The target is a UPF0033 domain-containing protein from the TACK group.

Target sequence: MRRNTRFIDLRGQKSPFALIRIAKEVKKAKPDEILEFLVDDPETVDEVSPWSERTGNKIISMKKEDSSWIIRIRRRS

Starting nanobody, numbered sequentially along its chain: QVQLVESGGGLVQAGGSLRLSCAASGSIDLILNMGWYRQAPGKQREVVATSGFSGRTYYADSVKGRFTISRDNDKNTVDLQMNNLKPEDTADYYCRAVVLRDGEYLGIYWGQGTQVTVSS

Folding the sequences together gives this model.
């Protein structure tokens, strides 16, 4: 499937490095751009919500598939 | 910016106990993780215990059952209760925090370290 959304595979990366990578990629994105992240670290999943709330970047969806999560994030305006 | 200050290190006999404390201060919006790492002479720094945002804890296998990490989010502190200490626990112990500051910057911050020496 061709996506207009950038996809970043972070499986195998643990907290805090996975979240630091998410924050970096989102900061480089255009305003309102949606990025998709694949994460398999539960600690990172717990961290993304408070990070999203404090930074203004919005979690569009968070879906668990097997041992991973697909997290879609929209960069703040 | 962000400062971490450790306390509680010292010299103790094998089988004894120590409690380490670390306080974070400065420009802090949110602390996502706080934990303790240690480095013995000639070895790489290793994780000892961490406390995540949701209260999830991690312990290295070598300290499970003997060490307890506790965190106070109101005071931005993390403590490490170390029981049944062994000579192999001798190391410099460092506090580490993952901090969101100034509304956008995620960073990893370290304290200066506190020495723990366990004599046999």
């Amino acid at each position: 499937m061709r996506r207009n959304t950038r996809f970043i595979d972070l499986r195998g990366q643990k907290s805090p490095f996975a979240l630091i990578r998410i924050a970096k990629e989102v900061k480089k994105a255009k305003p309102d751009e949606i990025l998709e992240f694949l994460v398999d670290d539960p600690e990172t999943v717990d961290e993304v919500s408070p990070w999203s709330e404090r930074t203004g970047n919005k979690i569009i969806s968070m879906k668990k598939e097997d041992s991973s999560w697909i997290i879609r994030i929209r960069r703040r305006s | 910016q962000v400062q971490l200050v450790e306390s509680g290190g010292g010299l103790v006999q094998a089988g004894g106990s120590l409690r380490l404390s670390c306080a974070a201060s400065g420009s802090i919006d949110l602390i996502l993780n706080m934990g303790w790492y240690r480095q013995a002479p000639g070895k790489q720094r290793e994780v000892v215990a961490t406390s995540g945002f949701s209260g999830r804890t991690y312990y290295a296998d070598s300290v499970k059952g003997r060490f307890t990490i506790s965190r106070d989010n109101d005071k931005n502190t993390v403590d490490l209760q170390m029981n049944n200490l062994k000579p192999e626990d001798t190391a410099d112990y460092y506090c580490r925090a993952v901090v969101l500051r100034d509304g956008e910057y995620l960073g990893i911050y370290w304290g200066q370290g506190t020495q723990v020496t366990v004599s046999s």

All structures and outcomes here were predicted by computer, and none was tested experimentally.

The first design made the substitution Leu30→Arg in the nanobody's CDR1, where leucine rested against the target's Pro50 and Arg54. It underperformed the starting sequence in silico. The arginine formed a salt bridge with target Glu53, but it left Pro50 and brought a positive charge close to Arg54. Repulsion and lost packing probably outweighed the new ion pair.

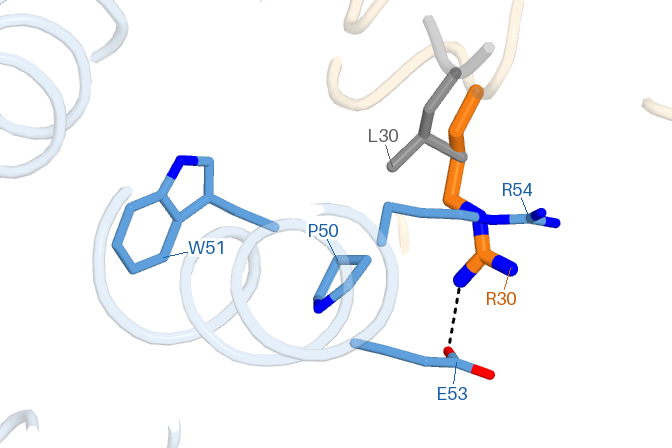
Leu30→Arg beside target Pro50, Trp51, Glu53 and Arg54, with the old side chain gray, the new one orange and target residues blue. In every panel, a dashed line is a polar contact in that particular model; a bond that most other predictions lack is treated as absent in the text.

Arg56→Tyr/Gly103→Asn altered two loops of the starting nanobody. Arg56 in CDR2 made salt bridges with target Glu43 and Asp46, while Gly103 in CDR3 only grazed target Arg54, Thr55 and Arg76. Predicted affinity increased, and this design became the current lead. The tyrosine lay against Pro42, Glu43 and Asp46, the asparagine reached Arg54, and the binder's Asn33 gained hydrogen bonds to Glu43 and Glu47. Added packing may have more than repaid the lost salt bridges, though this design could not separate the two substitutions.

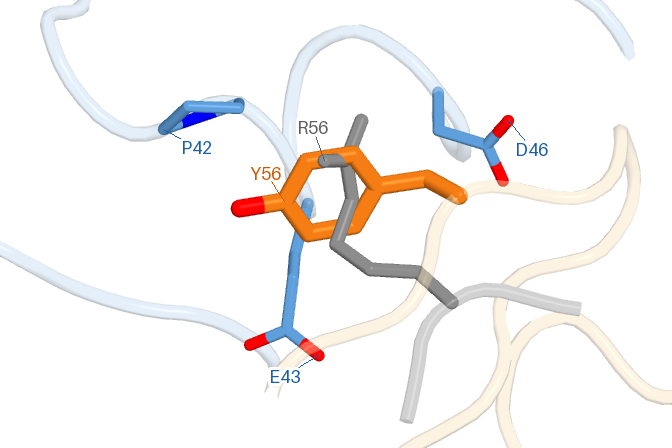
Arg56→Tyr with target Pro42, Glu43 and Asp46.

Leu100→Gln replaced a CDR3 leucine that sat against the target's helical Arg54 and Thr55. The result was a far poorer predicted binder than the current lead. No reliable binding pose emerged. Glutamine is similar in size but polar, which suggests that this spot needed a hydrophobic side chain.

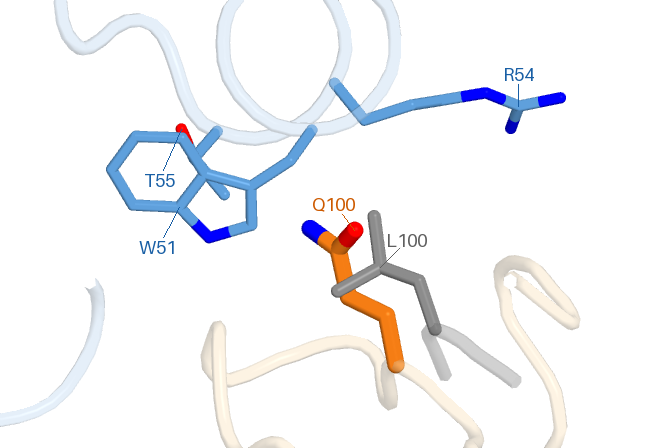
Leu100→Gln near target Trp51, Arg54 and Thr55.

Tyr56→Phe removed the hydroxyl from the CDR2 ring that covered target Pro42, Glu43 and Asp46. Predicted affinity decreased. Phenylalanine kept Pro42 and Asp46 but lost Glu43, while the binder's Ser54 gained a hydrogen bond to Asp46. A ring with a polar tip probably suited this acidic surface better.

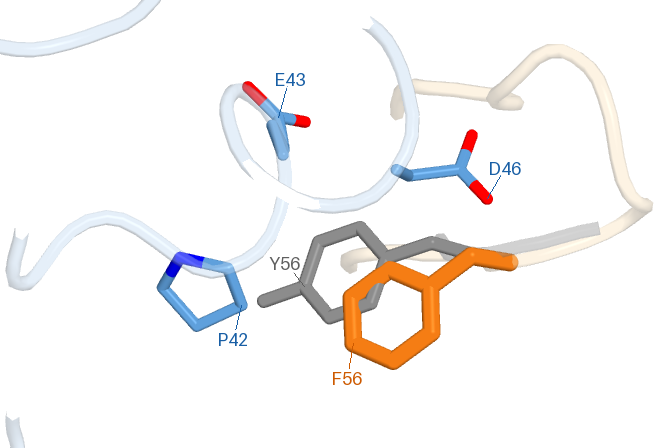
Tyr56→Phe with target Pro42, Glu43 and Asp46.

In CDR3, Asn103→Trp enlarged a residue that leaned on target Arg54. This design was expected to be a weaker binder than the current lead. Tryptophan touched the same arginine and found no additional partner, so the contacts did not explain the decline.

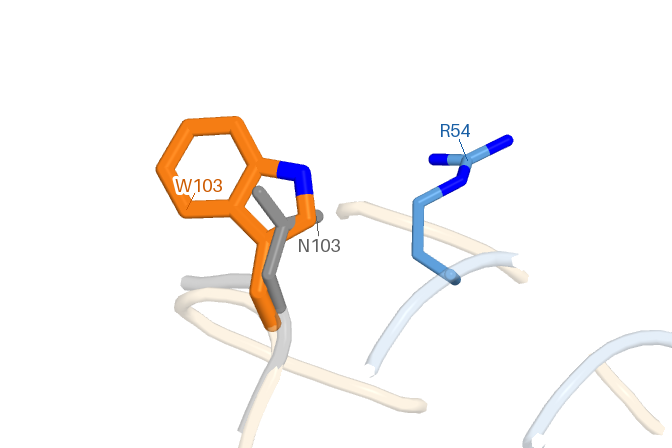
Asn103→Trp beside target Arg54.

Leu106→Phe changed the CDR3 residue lying on the target's Leu19, Ile20 and Trp51. It outperformed the current lead in silico and took its place. Phenylalanine kept all three contacts and added Ala23, and the binder's Ser54 and Gly55 gained hydrogen bonds to target Asp46. The ring seemed to fit this hydrophobic patch between helices, and it may also have helped the whole nanobody settle.

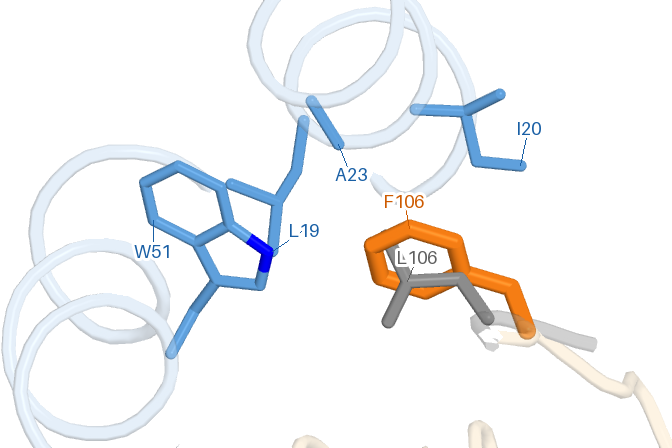
Leu106→Phe with target Leu19, Ile20, Ala23 and Trp51.

Leu30→Tyr returned to the CDR1 leucine on target Pro50 and Arg54. Predicted affinity fell sharply. Tyrosine contacted Trp51 and Arg54 instead, the nanobody shifted on the target, and its Asn33 lost the hydrogen bonds to Glu43 and Glu47. Like arginine before it, tyrosine gave up Pro50, suggesting that a compact nonpolar side chain fitted best here.

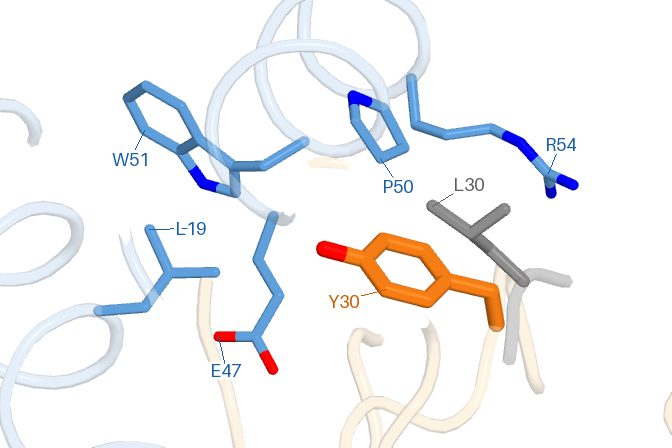
Leu30→Tyr among target Leu19, Glu47, Pro50, Trp51 and Arg54.

Phe53→Met exchanged a CDR2 residue that lay on target Pro50 and hydrogen-bonded to Asp46 through its backbone. The design was a poorer predicted binder than the current lead. Methionine still touched Pro50, but the backbone bond disappeared, as did hydrogen bonds from the binder's Asn33, Thr50 and Ser54. A rigid ring against the proline may have held the loop in place better than a flexible chain.

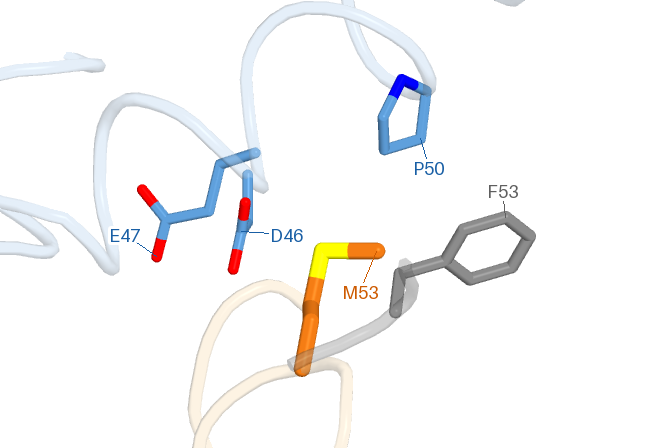
Phe53→Met with target Asp46, Glu47 and Pro50.

Leu32→Trp was made in CDR1, at a leucine surrounded by target Leu19, Glu47, Pro50 and Trp51. It underperformed the current lead in silico by a wide margin. The nanobody could not be placed with confidence, most likely because a site already enclosed by four residues had no room for an indole.

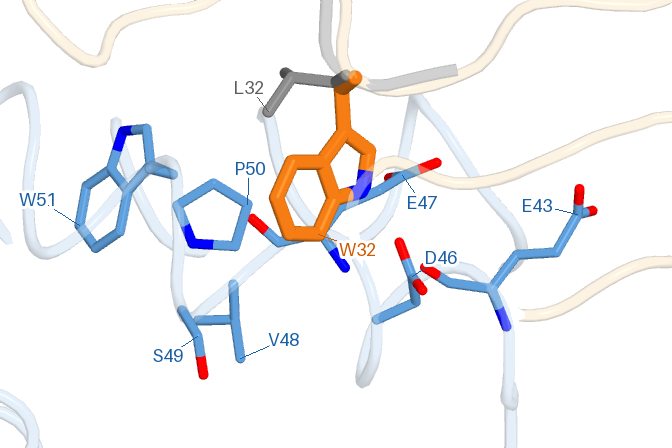
Leu32→Trp, laid onto the earlier design's pose, with target Glu43 and Asp46 through Trp51.

Gly52→His added a side chain in CDR2 where glycine only brushed target Asp46. This design was expected to be a much weaker binder. It too lacked a dependable pose. Glycine's small size probably let the loop approach the target helix, so its sparse contacts need not have meant spare room.

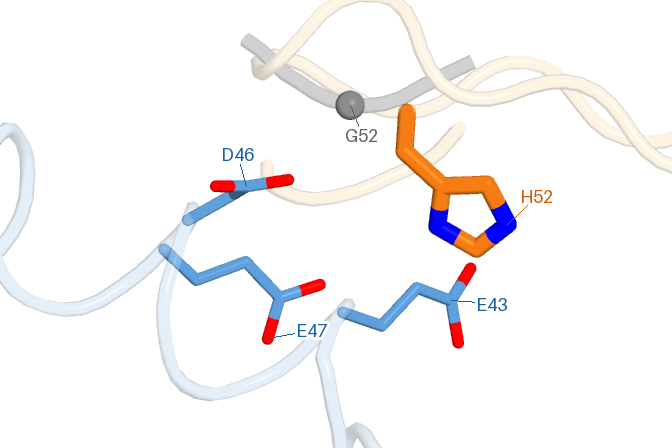
Gly52→His near target Glu43, Asp46 and Glu47.

Tyr56→Ile replaced the CDR2 tyrosine, which covered target Pro42, Glu43 and Asp46 and by now also made a backbone hydrogen bond to Asp46. Predicted affinity dropped steeply. Isoleucine touched only Glu43, and the binder's Asn33 and Thr50 each lost a hydrogen bond. The short, branched side chain apparently could not span the surface as the ring had.

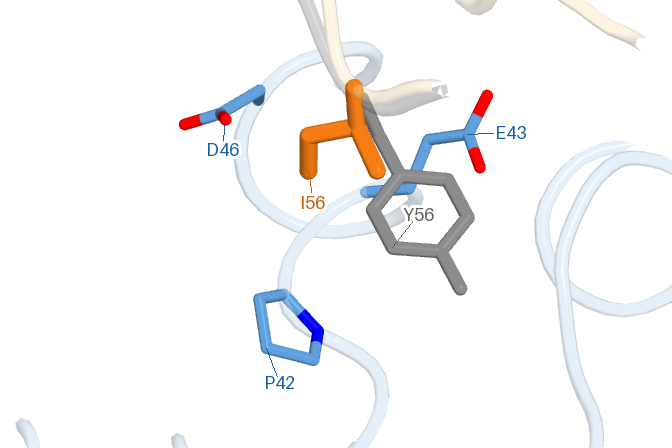
Tyr56→Ile, with the old binder laid onto the new pose, near target Pro42, Glu43 and Asp46.

Asn33→Tyr/Thr50→Lys changed two hydrogen-bonding residues: Asn33 in CDR1 bonded to target Glu43 and Glu47, and Thr50 in CDR2 to Glu43. The pair made a far poorer predicted binder than the current lead. Tyrosine lay against Glu43 and lysine formed a salt bridge with it, but the binder's Ser54 and Gly55 lost contacts with Asp46. Two larger side chains may have crowded one glutamate, though neither could be blamed alone.

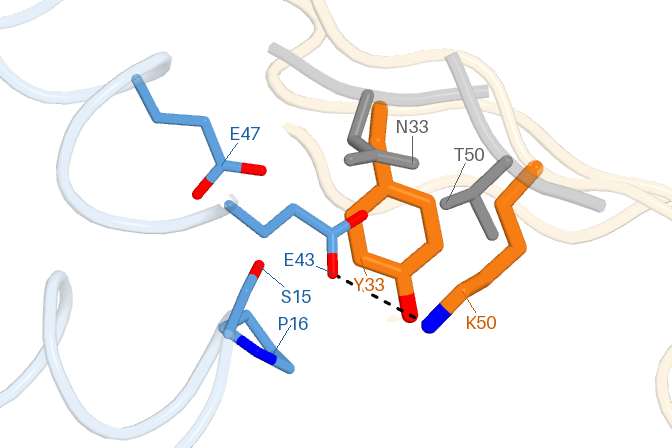
Asn33→Tyr/Thr50→Lys with target Ser15, Pro16, Glu43 and Glu47.

Gly52→Ser/Tyr56→Phe combined two CDR2 substitutions, at the glycine skimming target Asp46 and the tyrosine covering Pro42, Glu43 and Asp46. In silico, it greatly underperformed the current lead. Both new residues touched only Glu43, and the binder's Asn33 lost both its hydrogen bonds. Phenylalanine alone had cost less in an earlier lead, which hinted that even serine was too large at position 52.

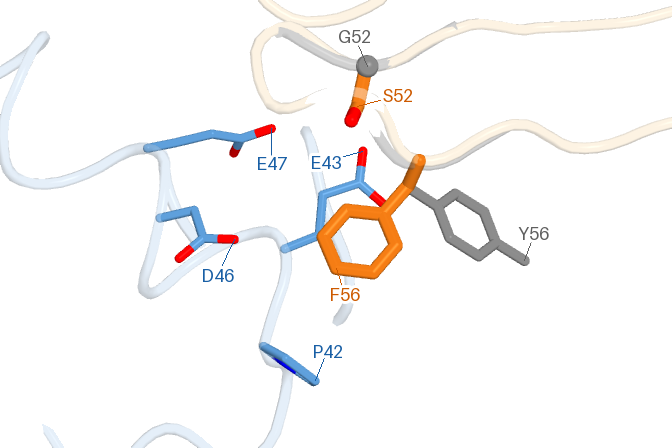
Gly52→Ser/Tyr56→Phe, with the old binder laid onto the new pose, near target Pro42, Glu43, Asp46 and Glu47.

Asn33→Lys put a positive charge in place of the CDR1 amide bonded to target Glu43 and Glu47. The design was expected to be a stronger binder and became the current lead. Lysine gave up Glu47, but it lay along Glu43, formed a salt bridge with it and hydrogen-bonded to Ser15 in a target loop. A long, flexible cation probably suited this acidic site because it could reach both partners.

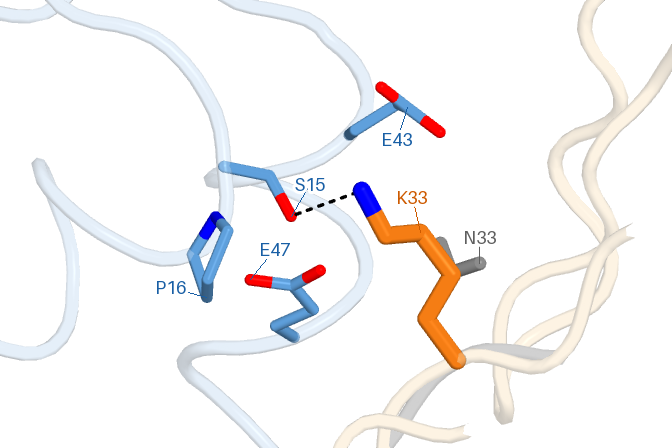
Asn33→Lys with target Ser15, Pro16, Glu43 and Glu47.

Leu100→Phe enlarged the CDR3 leucine, now resting on target Trp51 and Arg54. Predicted affinity decreased greatly. The ring touched Trp51 and Thr55 but left Arg54, and the binder's Lys33, Thr50 and Phe53 each lost a hydrogen bond. Taken with the glutamine result, this suggested that the position needed leucine's shape as well as its hydrophobicity.

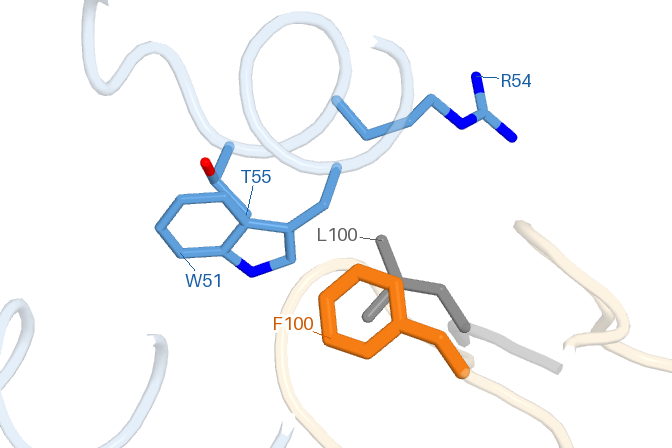
Leu100→Phe with target Trp51, Arg54 and Thr55.

Phe106→Ile shrank the CDR3 residue covering target Leu19, Ile20, Ala23 and Trp51. Predicted affinity was essentially unchanged, and the current lead kept its phenylalanine. Isoleucine touched only Leu19 and Ile20, while the binder's Leu32 picked up Pro50 and Trp51, perhaps in compensation. An aromatic ring therefore seemed optional, although the contacts did not show why isoleucine matched it when leucine had not.

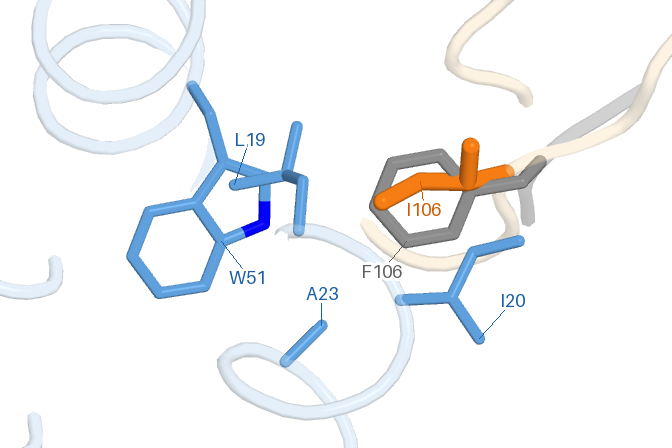
Phe106→Ile with target Leu19, Ile20, Ala23 and Trp51.

Gly55→Ser altered a CDR2 glycine whose backbone hydrogen-bonded to target Asp46. It underperformed the current lead in silico. Serine made no lasting contact with the target, and the backbone bond from the binder's Phe53 moved from Asp46 to Glu43. Glycine allows backbone angles that other residues resist, and the turn may have needed them to face Asp46.

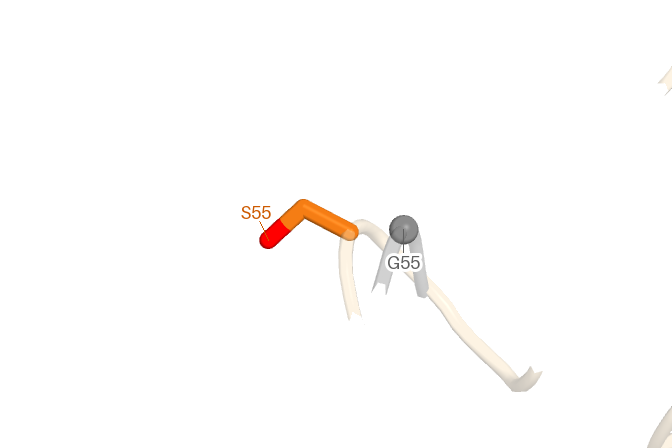
Gly55→Ser, with the old binder laid onto the new pose and no target residue near enough to draw.

Asn103→Gly restored the original CDR3 residue, removing the side chain that lay on target Arg54. This was a much poorer predicted binder than the current lead. Glycine scarcely reached Arg54 and Thr55, and the binder's Thr50, Ser54 and Gly55 lost hydrogen bonds. Asparagine thus mattered in its own right, perhaps by steadying the loop against Arg54 without tryptophan's bulk.

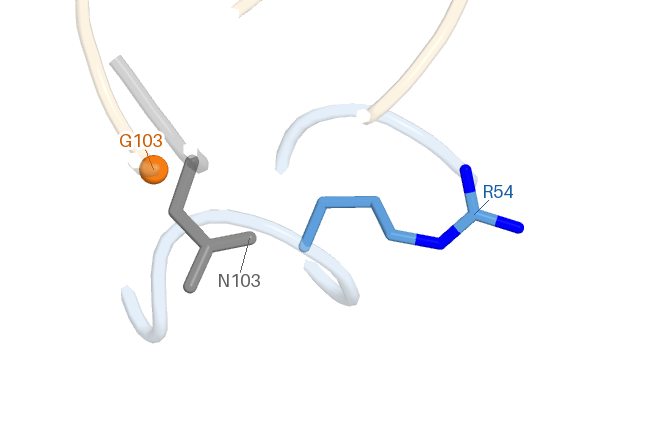
Asn103→Gly beside target Arg54.

Gly55→Thr placed a branched side chain at the CDR2 glycine bonded to target Asp46. Predicted affinity declined. Like serine, threonine found no stable partner, and the binder's Phe53 and Ser54 lost their backbone bonds to Asp46. This again pointed to a turn that relied on glycine.

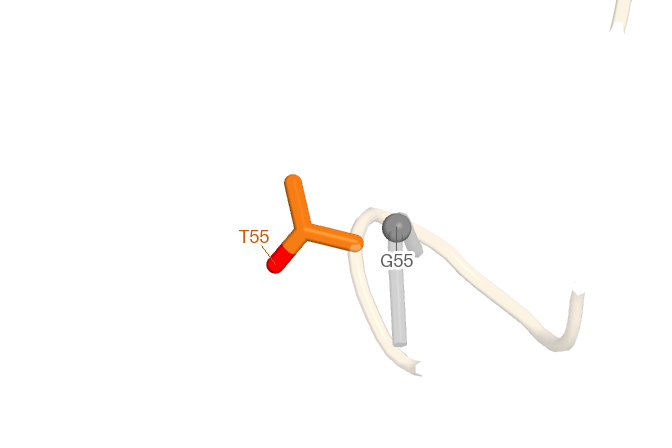
Gly55→Thr, with the old binder laid onto the new pose and no target residue near enough to draw.

The best design overall carried Asn33→Lys/Arg56→Tyr/Gly103→Asn/Leu106→Phe. It had a confidently modelled interface and was expected to be a far stronger binder than the starting nanobody.

Final sequence: QVQLVESGGGLVQAGGSLRLSCAASGSIDLILKMGWYRQAPGKQREVVATSGFSGYTYYADSVKGRFTISRDNDKNTVDLQMNNLKPEDTADYYCRAVVLRDNEYFGIYWGQGTQVTVSS

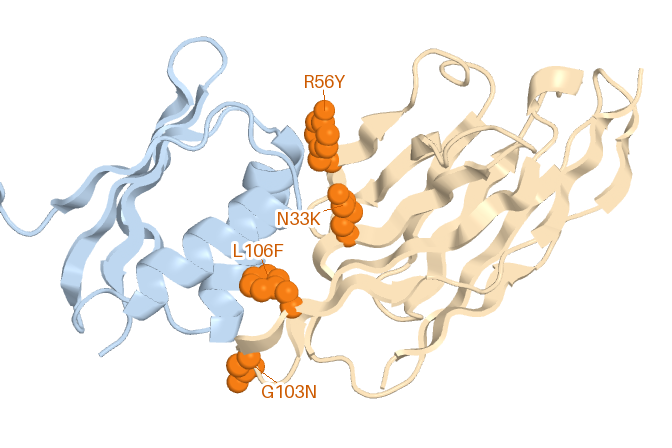
The final complex, with the target pale blue, the binder pale orange and side chains that differ from the start as orange spheres.

Against the target's acidic Glu43 and Asp46, the predictions favored a nanobody with lysine at position 33, hydrogen bonds from Thr50 and the CDR2 backbone, and tyrosine at 56 extending to target Pro42. That loop did best with glycines at 52 and 55 and with phenylalanine at 53 resting on target Pro50. Around the target's Leu19, Pro50, Trp51 and Arg54, they favored leucines at binder positions 30, 32 and 100, with asparagine at 103 beside Arg54. The hydrophobic patch at target Leu19 and Ile20 accepted phenylalanine or isoleucine at binder position 106.

The predictions disfavored bulky rings at binder positions 30, 32, 100 and 103, a polar residue at 100, a positive charge at 30 next to target Arg54, and side chains in place of the two CDR2 glycines. A new salt bridge was not enough when the surrounding packing and hydrogen bonds were lost to make it.